# Mutating a nanobody against an XRE family regulator

The surface this nanobody covered was a patch of helices, strand edges and loops on an XRE family transcriptional regulator from Chloroflexota, with charged and hydrophobic side chains lying close together. Every structure and outcome here was predicted by a model, and none was tested experimentally.

Target sequence (possibly a single domain): MKITAYVSGALTGGDEIELLKHFYERIAETCKSAGIDAYVPHLVSDPIGNPNMTPEEVYDLDRRQVLDSNLLVAYVGYPSLGVGQEIEIARENNIPVVMLMENDRRISRMARGNPAVVAEIHFTDQDDALHQLSHWLKEWKA

Starting nanobody: QVQLVESGGGLVQVGGSLRLSCVVSGSDFSISMIGWYRQAPGKRREMVADITNRGSIKYAGSVKGRFTISRDNAKKTSYLQMNNVKPEDTGVYYCRLVFNDQYWGQGTQVTVSS

Predicted starting complex, target first:
Amino acid sequence: MKITAYVSGALTGGDEIELLKHFYERIAETCKSAGIDAYVPHLVSDPIGNPNMTPEEVYDLDRRQVLDSNLLVAYVGYPSLGVGQEIEIARENNIPVVMLMENDRRISRMARGNPAVVAEIHFTDQDDALHQLSHWLKEWKA
Amino acid sequence: QVQLVESGGGLVQVGGSLRLSCVVSGSDFSISMIGWYRQAPGKRREMVADITNRGSIKYAGSVKGRFTISRDNAKKTSYLQMNNVKPEDTGVYYCRLVFNDQYWGQGTQVTVSS
Repeated sequence: MKITAYVSGALTGGDEIELLKHFYERIAETCKSAGIDAYVPHLVSDPIGNPNMTPEEVYDLDRRQVLDSNLLVAYVGYPSLGVGQEIEIARENNIPVVMLMENDRRISRMARGNPAVVAEIHFTDQDDALHQLSHWLKEWKA
Repeated sequence: QVQLVESGGGLVQVGGSLRLSCVVSGSDFSISMIGWYRQAPGKRREMVADITNRGSIKYAGSVKGRFTISRDNAKKTSYLQMNNVKPEDTGVYYCRLVFNDQYWGQGTQVTVSS
């Protein structure tokens, strides 16, 4: 049986979003190295890369991709309404969530307390995040 | 070198039926969403139907009840069964394969005549 993940992270905001998009792609590569194919929403639904998609189409696609996944990998260090919605969709559908956040970053207790959250990875930088994620994925999959 | 090849298009009378096929090669078909879109002259390409890897299906309101999408993961093929066709169903029908990359077929023409 193929195991898939959904990479959840902020896609709107200031200039740092482009750096974060690269981080999401690296998260997907880390999942792939652990034998898990990971969906990365901005590669498909980004308004710049797919300007003809309506908000309704984006919502439907992303929700259905979360529902099709076995794991939500959520970067929560940058606030996002979309990430919050995706975590709750995962909870309603018994999909586990692993959260990634920088050390000492204040993150909404509403998100962290969501019962779907099975792990939190607190990292110093992106390389540290991916190293910890790689280790966690191998244990989670076994 | 993902390739999507549509077939089955052609001329069909109003109220008739037509079955379109999309054969996919070179991809992870089994984890991907596959869908059918159509474009009439002078109009935007619009979604007709799609189906996820786990079988969740969505139809455009204009075709619901008349069209049926299906997939055969072993054959890496999606089908669009078009029943009770109407003149407004005329257009070029494209299949689309999506996971992280998206790929489009070349399209197959469907023409509904009275």

Numbering runs sequentially along each chain, without an antibody scheme. Each variant was built on the running best and compared with it.

## 1. Q102Y

With Q102Y installed, the nanobody was predicted to be an equivalent binder. Gln102 in CDR3 had only grazed the target's Val44 and Asn50, whereas tyrosine lay against target Val44, Pro47 and Met53. Meanwhile, binder Arg54 lost its hydrogen bond to the backbone of target Asp68, which may have offset the added packing. The starting design remained the running best.

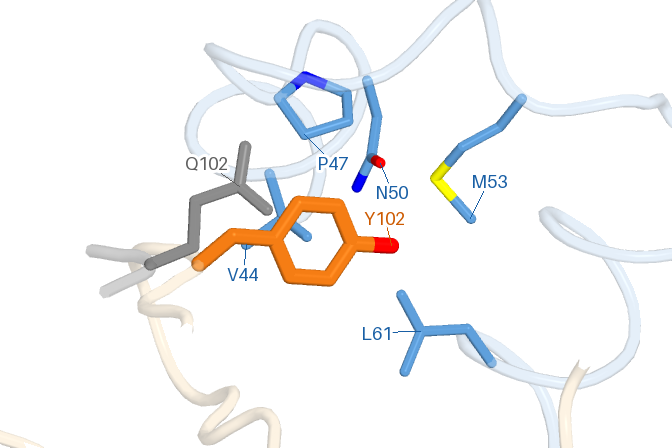
Q102Y near target Val44, Pro47, Asn50, Met53 and Leu61, with the old side chain gray, the new one orange and target residues blue. Only one of the repeated predictions is pictured each time, with dashes for its possible hydrogen bonds; the text goes by what most predictions agree on, which may be fewer bonds.

## 2. N53R

The computed verdict on N53R: probably a better binder. Asn53 in CDR2 had hardly reached target Asp68. Arginine packed against target Thr4 and Asp68 and hydrogen-bonded to Thr4, Asn70 and the backbones of Lys2 and Asp68, while its own backbone also bonded to Asp68. A long side chain tipped with hydrogen-bond donors seemed well suited to this polar spot. The mutation was carried forward.

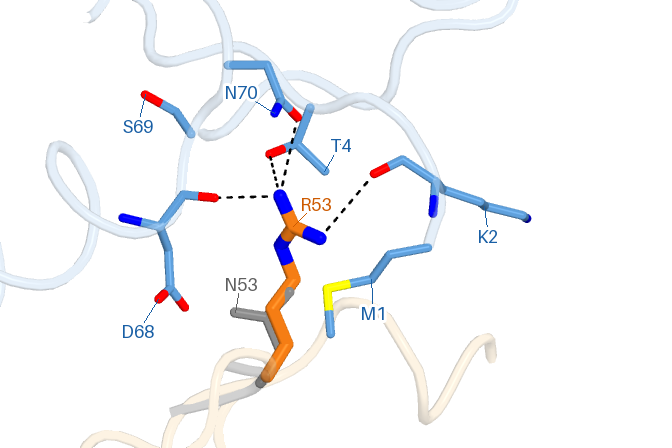
N53R beside target Lys2, Thr4, Asp68 and Asn70.

## 3. D28Y, R53L and R96K

Relative to the running best, D28Y, R53L and R96K together were predicted to be detrimental to binding. In CDR1, Tyr28 removed a negative charge near target Asp37 but found no lasting contact. In CDR3, Lys96 lost arginine's faint touch on target Val44. Leu53 retained only its backbone hydrogen bond to target Asp68, although binder Arg54 gained one to the backbone of target Ser69. Losing the Arg53 network was the likeliest cause, but this variant did not isolate it. All three were dropped.

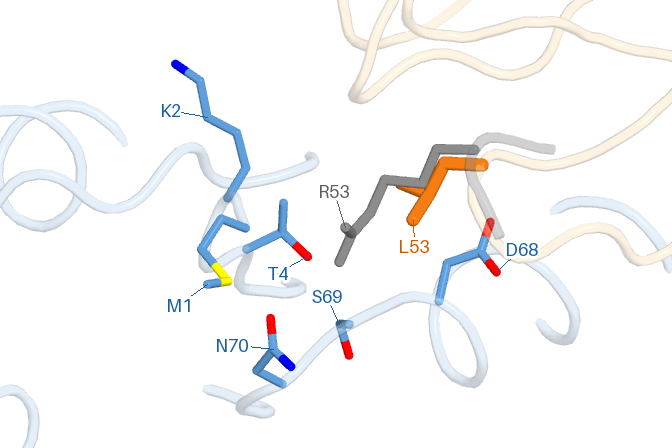
R53L near target Lys2, Thr4, Asp68 and Asn70.

## 4. D50W

Here was the deal with D50W: it was predicted to bind much worse. Asp50 in CDR2 had formed a salt bridge with Arg64 on a target helix. Tryptophan is uncharged and far bulkier, and either property could have mattered. The model could not place this variant reliably, so there were no new contacts to read, and Asp50 stayed.

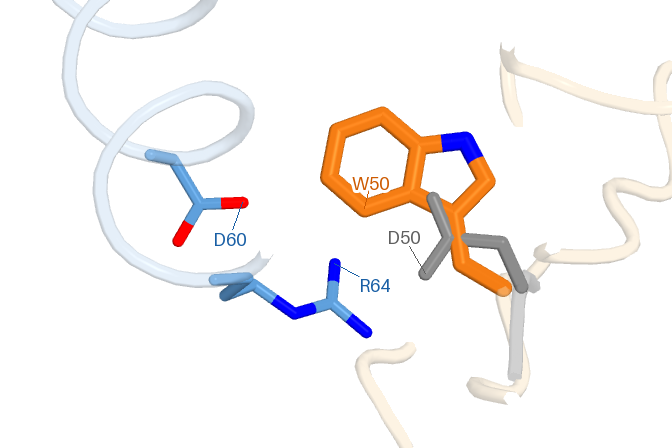
D50W laid onto the earlier design's pose, with target Asp60 and Arg64.

## 5. D50T

The D50T variant was modelled as engaging the target far less strongly than the running best did. No dependable binding pose emerged. Threonine is small and polar, so bulk was a poor explanation here. What it shared with tryptophan was an inability to form a salt bridge with target Arg64. It was discarded.

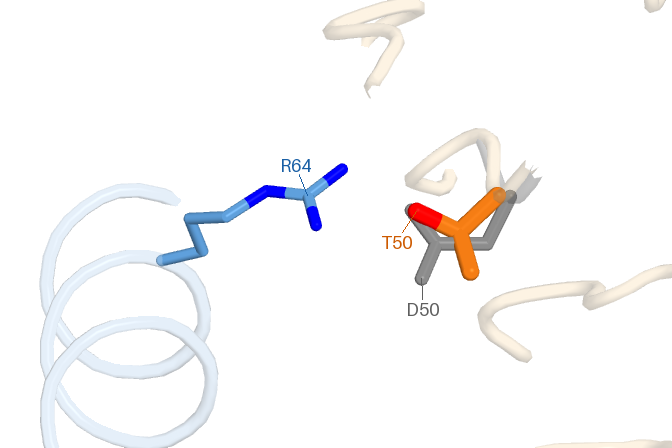
D50T superimposed on the earlier design's pose, next to target Arg64.

## 6. T52D

With T52D in place, the prediction was a greatly inferior binder. Thr52 in CDR2 had packed against target Arg64 and Asp68 and hydrogen-bonded to Asp68. Aspartate would replace a hydroxyl donor with a negative charge beside another negative charge. Repulsion was a reasonable inference, though the pose was too uncertain to show it. Thr52 was retained.

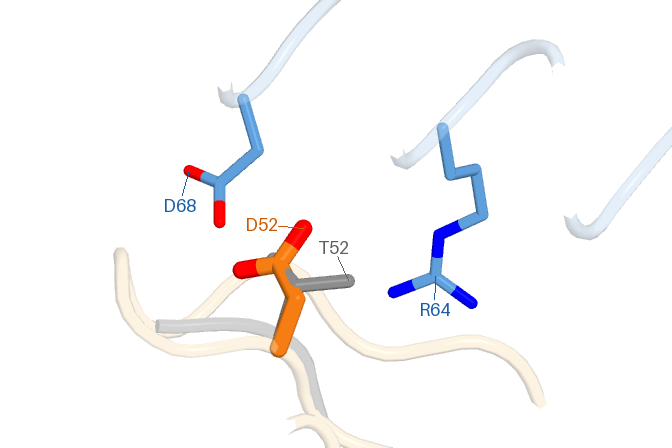
T52D with target Arg64 and Asp68.

## 7. R54S, F99D and N100V

The prediction for R54S, F99D and N100V read: probably a far worse binder. Arg54 in CDR2 had rested on target Asp68 and bonded to its backbone. In CDR3, Phe99 had covered the target strand from Asp37 to Tyr39, while Asn100 had hydrogen-bonded to the backbones of target Ala38 and Val40 and packed on Tyr39, Val40 and Leu43.

Serine shortened the reach, aspartate brought a like charge toward target Asp37, and valine had no side-chain group for hydrogen bonding. Any of these could have hurt. The complex was left unresolved, and none was kept.

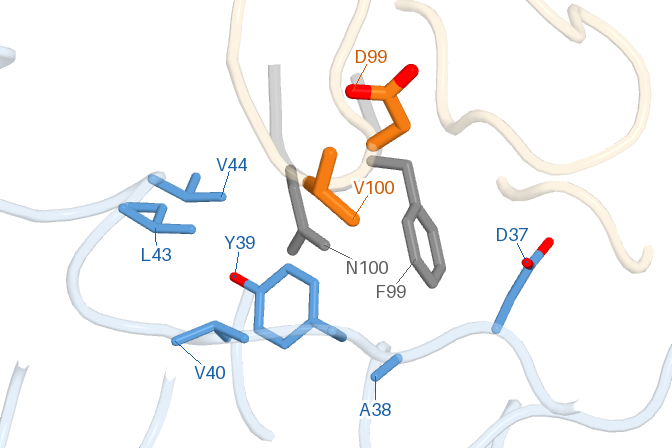
N100V and F99D beside target Asp37, Ala38, Tyr39, Val40 and Leu43.

## 8. I31Y, K58W and N100L

I31Y, K58W and N100L were expected to be highly detrimental to binding, relative to the running best. Ile31 in CDR1 had sat against target Lys2 and Asp37, and Lys58 in CDR2 had made a salt bridge with target Asp60. The variant put large rings at both sites, removed that positive charge and gave up the amide of binder Asn100. With no trustworthy pose, the blame could not be divided. The set was rejected.

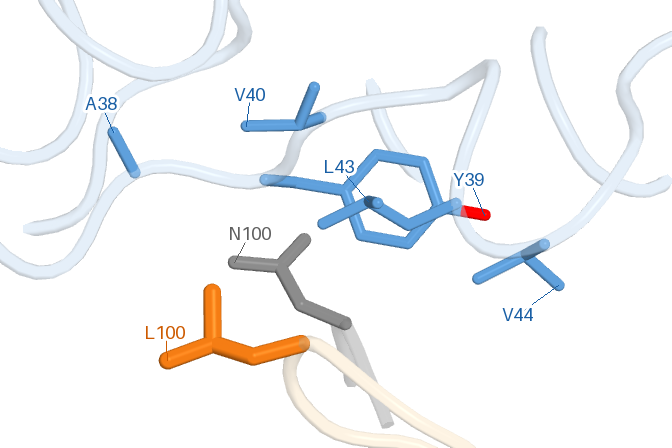
N100L laid onto the earlier design's pose, near target Ala38, Tyr39, Val40 and Leu43.

## 9. R54P

The story with R54P was that predicted binding got much worse. Proline could not reproduce arginine's reach along target Asp68 or its hydrogen bond to that residue's backbone. It also restricts the main chain, so it may have bent CDR2 and displaced binder Arg53 next door. The model settled on no clear arrangement that could separate these explanations, and Arg54 stayed.

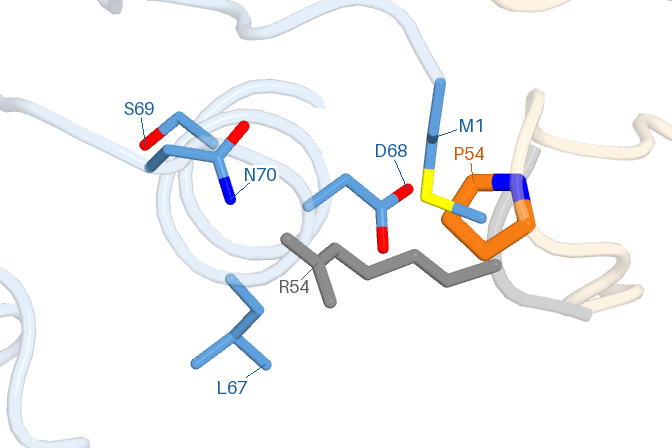
R54P near target Leu67, Asp68, Ser69 and Asn70.

## 10. D28G, F99R and N100Y

The variant with D28G, F99R and N100Y engaged the target far less strongly than the running best in the prediction. Gly28 removed a like charge near target Asp37, and Arg99 might in principle have paired with that residue. However, CDR3 lost both the phenyl ring lying on the target strand and the compact amide bonded to the target backbone. No credible complex was found, the individual effects remained unknown, and the set was dropped.

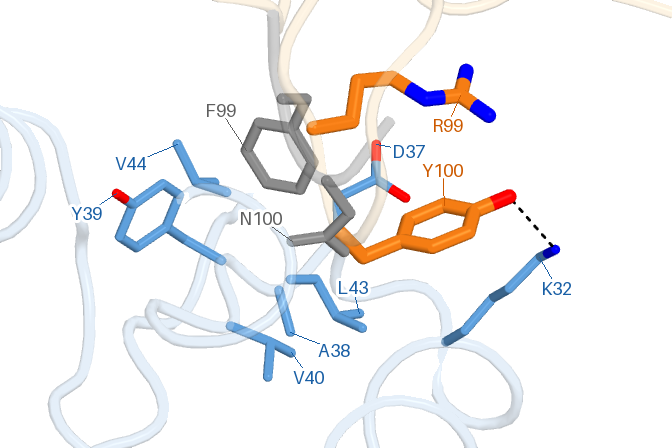
N100Y and F99R with target Asp37, Ala38, Tyr39, Val40 and Leu43.

## 11. I31L, D50Y and I57Y

With I31L, D50Y and I57Y installed, the nanobody was computed to be a far inferior binder. Leu31 reshaped the side chain facing target Lys2 and Asp37, and Tyr57 enlarged a CDR2 residue that had only brushed target Arg64. Tyr50 removed the salt-bridge partner of Arg64, which might alone have sufficed, given variants 4 and 5. The docking was too uncertain to judge the other two mutations, and none went forward.

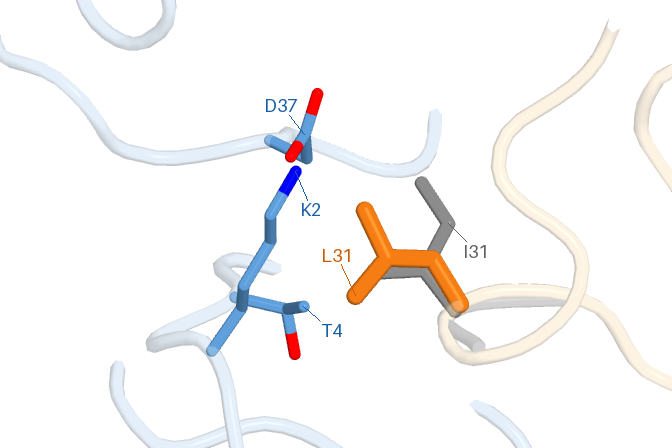
I31L overlaid on the earlier design's pose, with target Lys2, Thr4 and Asp37.

## 12. F99W

The computed note on F99W: probably a better binder. Tryptophan preserved phenylalanine's packing on target Asp37, Ala38 and Tyr39 and extended it to Thr4. Its broader ring presumably covered more of this strand surface, enough to outweigh binder Thr52 losing its packing on target Arg64. This became the running best.

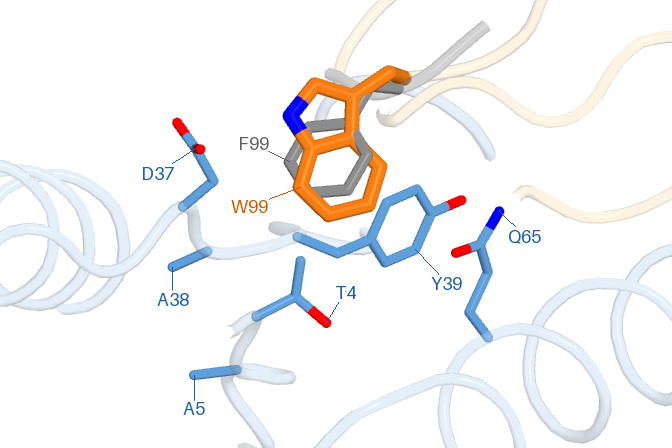
F99W beside target Thr4, Asp37, Ala38 and Tyr39.

## 13. D50N

D50N was predicted to be very detrimental to binding, relative to the running best. It yielded no reliable pose. Asparagine nearly matches aspartate in size and shape, making this the cleanest test of charge at that position. The salt bridge to target Arg64 apparently mattered more than any repulsion from nearby target Asp60. Asp50 stayed.

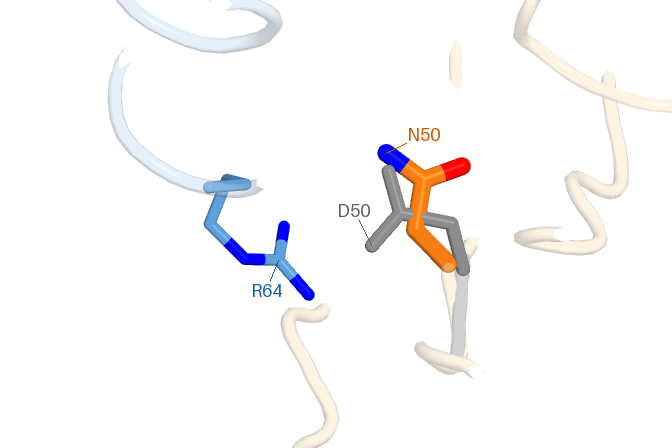
D50N placed on the earlier design's pose, next to target Arg64.

## 14. I31L, M33V and T52L

As for I31L, M33V and T52L, that variant was predicted to bind much worse. Ile31 had packed on target Asp37, and Met33, also in CDR1, had reached target Leu61 and Arg64. Leucine altered the branching at the first site, and valine shortened the second. Leu52 lacked the hydroxyl that had bonded to target Asp68. The model could not position the binder with confidence, no single cause could be assigned, and all three were discarded.

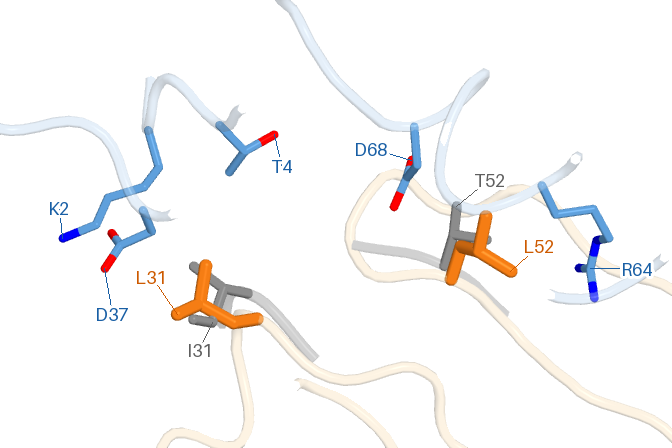
T52L and I31L with target Lys2, Thr4, Asp37, Arg64 and Asp68.

## 15. W99Y

The W99Y variant was predicted to engage the target far less strongly than the running best did. Tyrosine still packed on target Ala38 and Tyr39 and added hydrogen bonds to the backbones of Asp37 and Tyr39, but it lost the packing on Thr4 and Asp37. Binder Arg54 also traded a hydrogen bond to target Asn70 for one to the Ser69 backbone.

Ring coverage seemed to count for more than added polar bonds. Still, phenylalanine had also lacked the Thr4 contact, and the contacts did not fully explain so large a drop. Trp99 was kept.

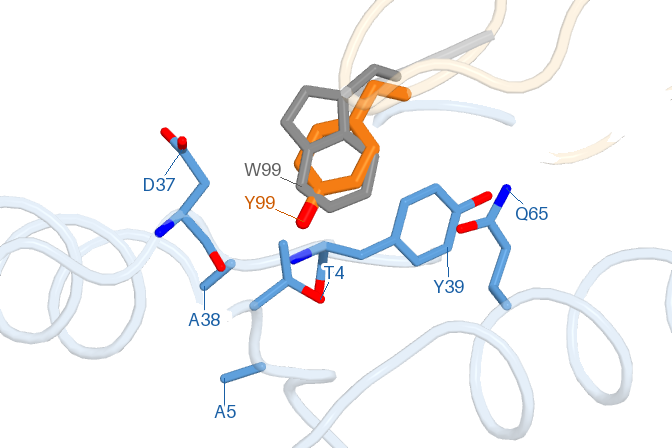
W99Y near target Thr4, Asp37, Ala38 and Tyr39.

## 16. S30D, T52S and D101G

With S30D, T52S and D101G installed, the prediction was a superior binder. Position 30 in CDR1 made no steady target contact before or after. Ser52 kept the hydrogen bond to target Asp68 but lost threonine's packing there. Gly101 in CDR3, like the aspartate before it, only skimmed target Leu43 and Val44.

Next door, binder Gln102 exchanged its hydrogen bond to target Asn50 for one to the Val44 backbone and gained packing on Val44, while binder Arg54 lost its bond to target Asn70. Glycine may have let CDR3 settle closer, but no mutation could be credited individually. All three were carried forward.

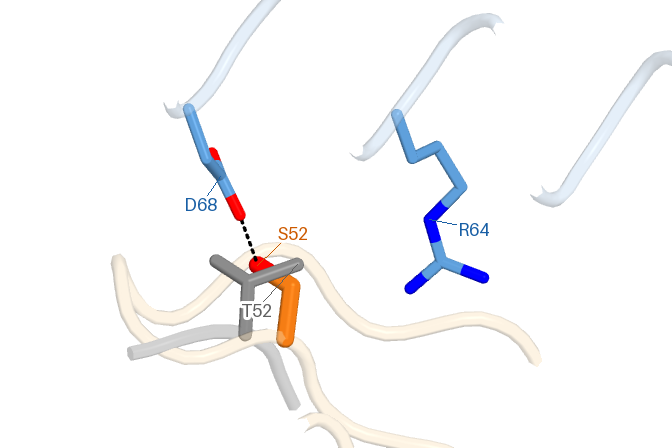
T52S beside target Arg64 and Asp68.

## 17. R53F

The model's verdict on R53F: probably a much worse binder. In the running best, Arg53 hydrogen-bonded to target Thr4, Gln65 and the Asp68 backbone, and packed on Thr4 and Asp68. Phenylalanine offered bulk without donors or charge, and produced no convincing pose. Together with variants 2 and 3, this suggested that the site needed both reach and polarity. Arg53 remained.

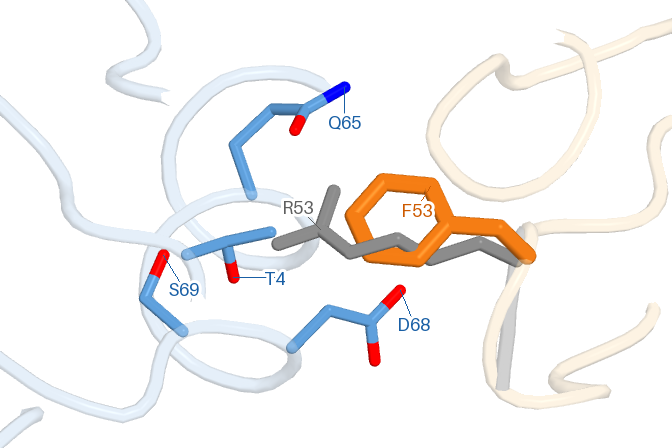
R53F laid onto the earlier design's pose, with target Thr4, Gln65, Asp68 and Ser69.

## 18. I31K

Relative to the running best, I31K was expected to be detrimental to binding. Lysine kept the packing on target Asp37 and formed a salt bridge with it, but lost isoleucine's contact with target Lys2. Binder Gln102 also stopped packing on target Val44, while binder Arg54 regained its bond to target Asn70. The new ion pair evidently did not cover the losses, perhaps because it placed a positive charge near Lys2. Ile31 stayed.

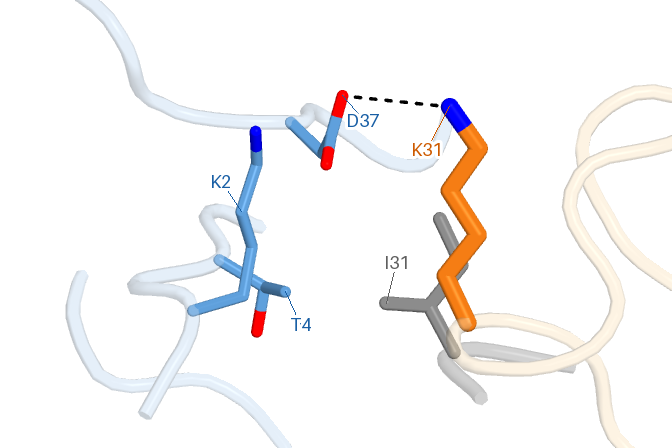
I31K with target Lys2, Thr4 and Asp37.

## What the target wanted

The overall best was variant 16, carrying S30D, T52S, N53R, F99W and D101G. It had a confidently modelled interface and was predicted to bind far better than the starting design.

Final nanobody: QVQLVESGGGLVQVGGSLRLSCVVSGSDFDISMIGWYRQAPGKRREMVADISRRGSIKYAGSVKGRFTISRDNAKKTSYLQMNNVKPEDTGVYYCRLVWNGQYWGQGTQVTVSS

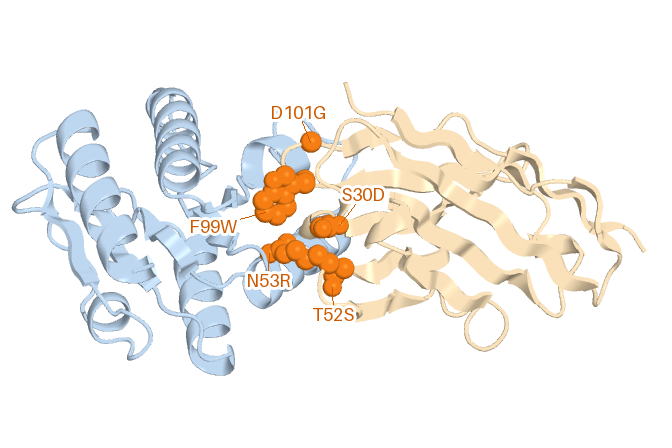
The whole final complex, with the target pale blue, the binder pale orange and side chains that differ from the start as orange spheres.

In CDR2, the predictions favored a negative charge at position 50 for target Arg64, a small hydroxyl side chain at 52 for target Asp68, and arginine at 53 to reach target Thr4, Gln65 and the Asp68 backbone. In CDR3, they favored tryptophan at 99, spread over target Thr4 and Asp37 to Tyr39. In CDR1, isoleucine at 31 fared better than lysine between target Lys2 and Asp37.

Binder Asn100 bonded to the target backbone, Lys58 paired with target Asp60, and Met33 lay on target Leu61 and Arg64. All three looked worth keeping, although they were only ever changed alongside other residues.

The predictions argued against neutralizing binder Asp50, putting aspartate at 52, a hydrophobic residue at 53, proline at 54 or tyrosine at 99. They also gave reason to distrust a new hydrogen bond or salt bridge that came at the cost of existing packing.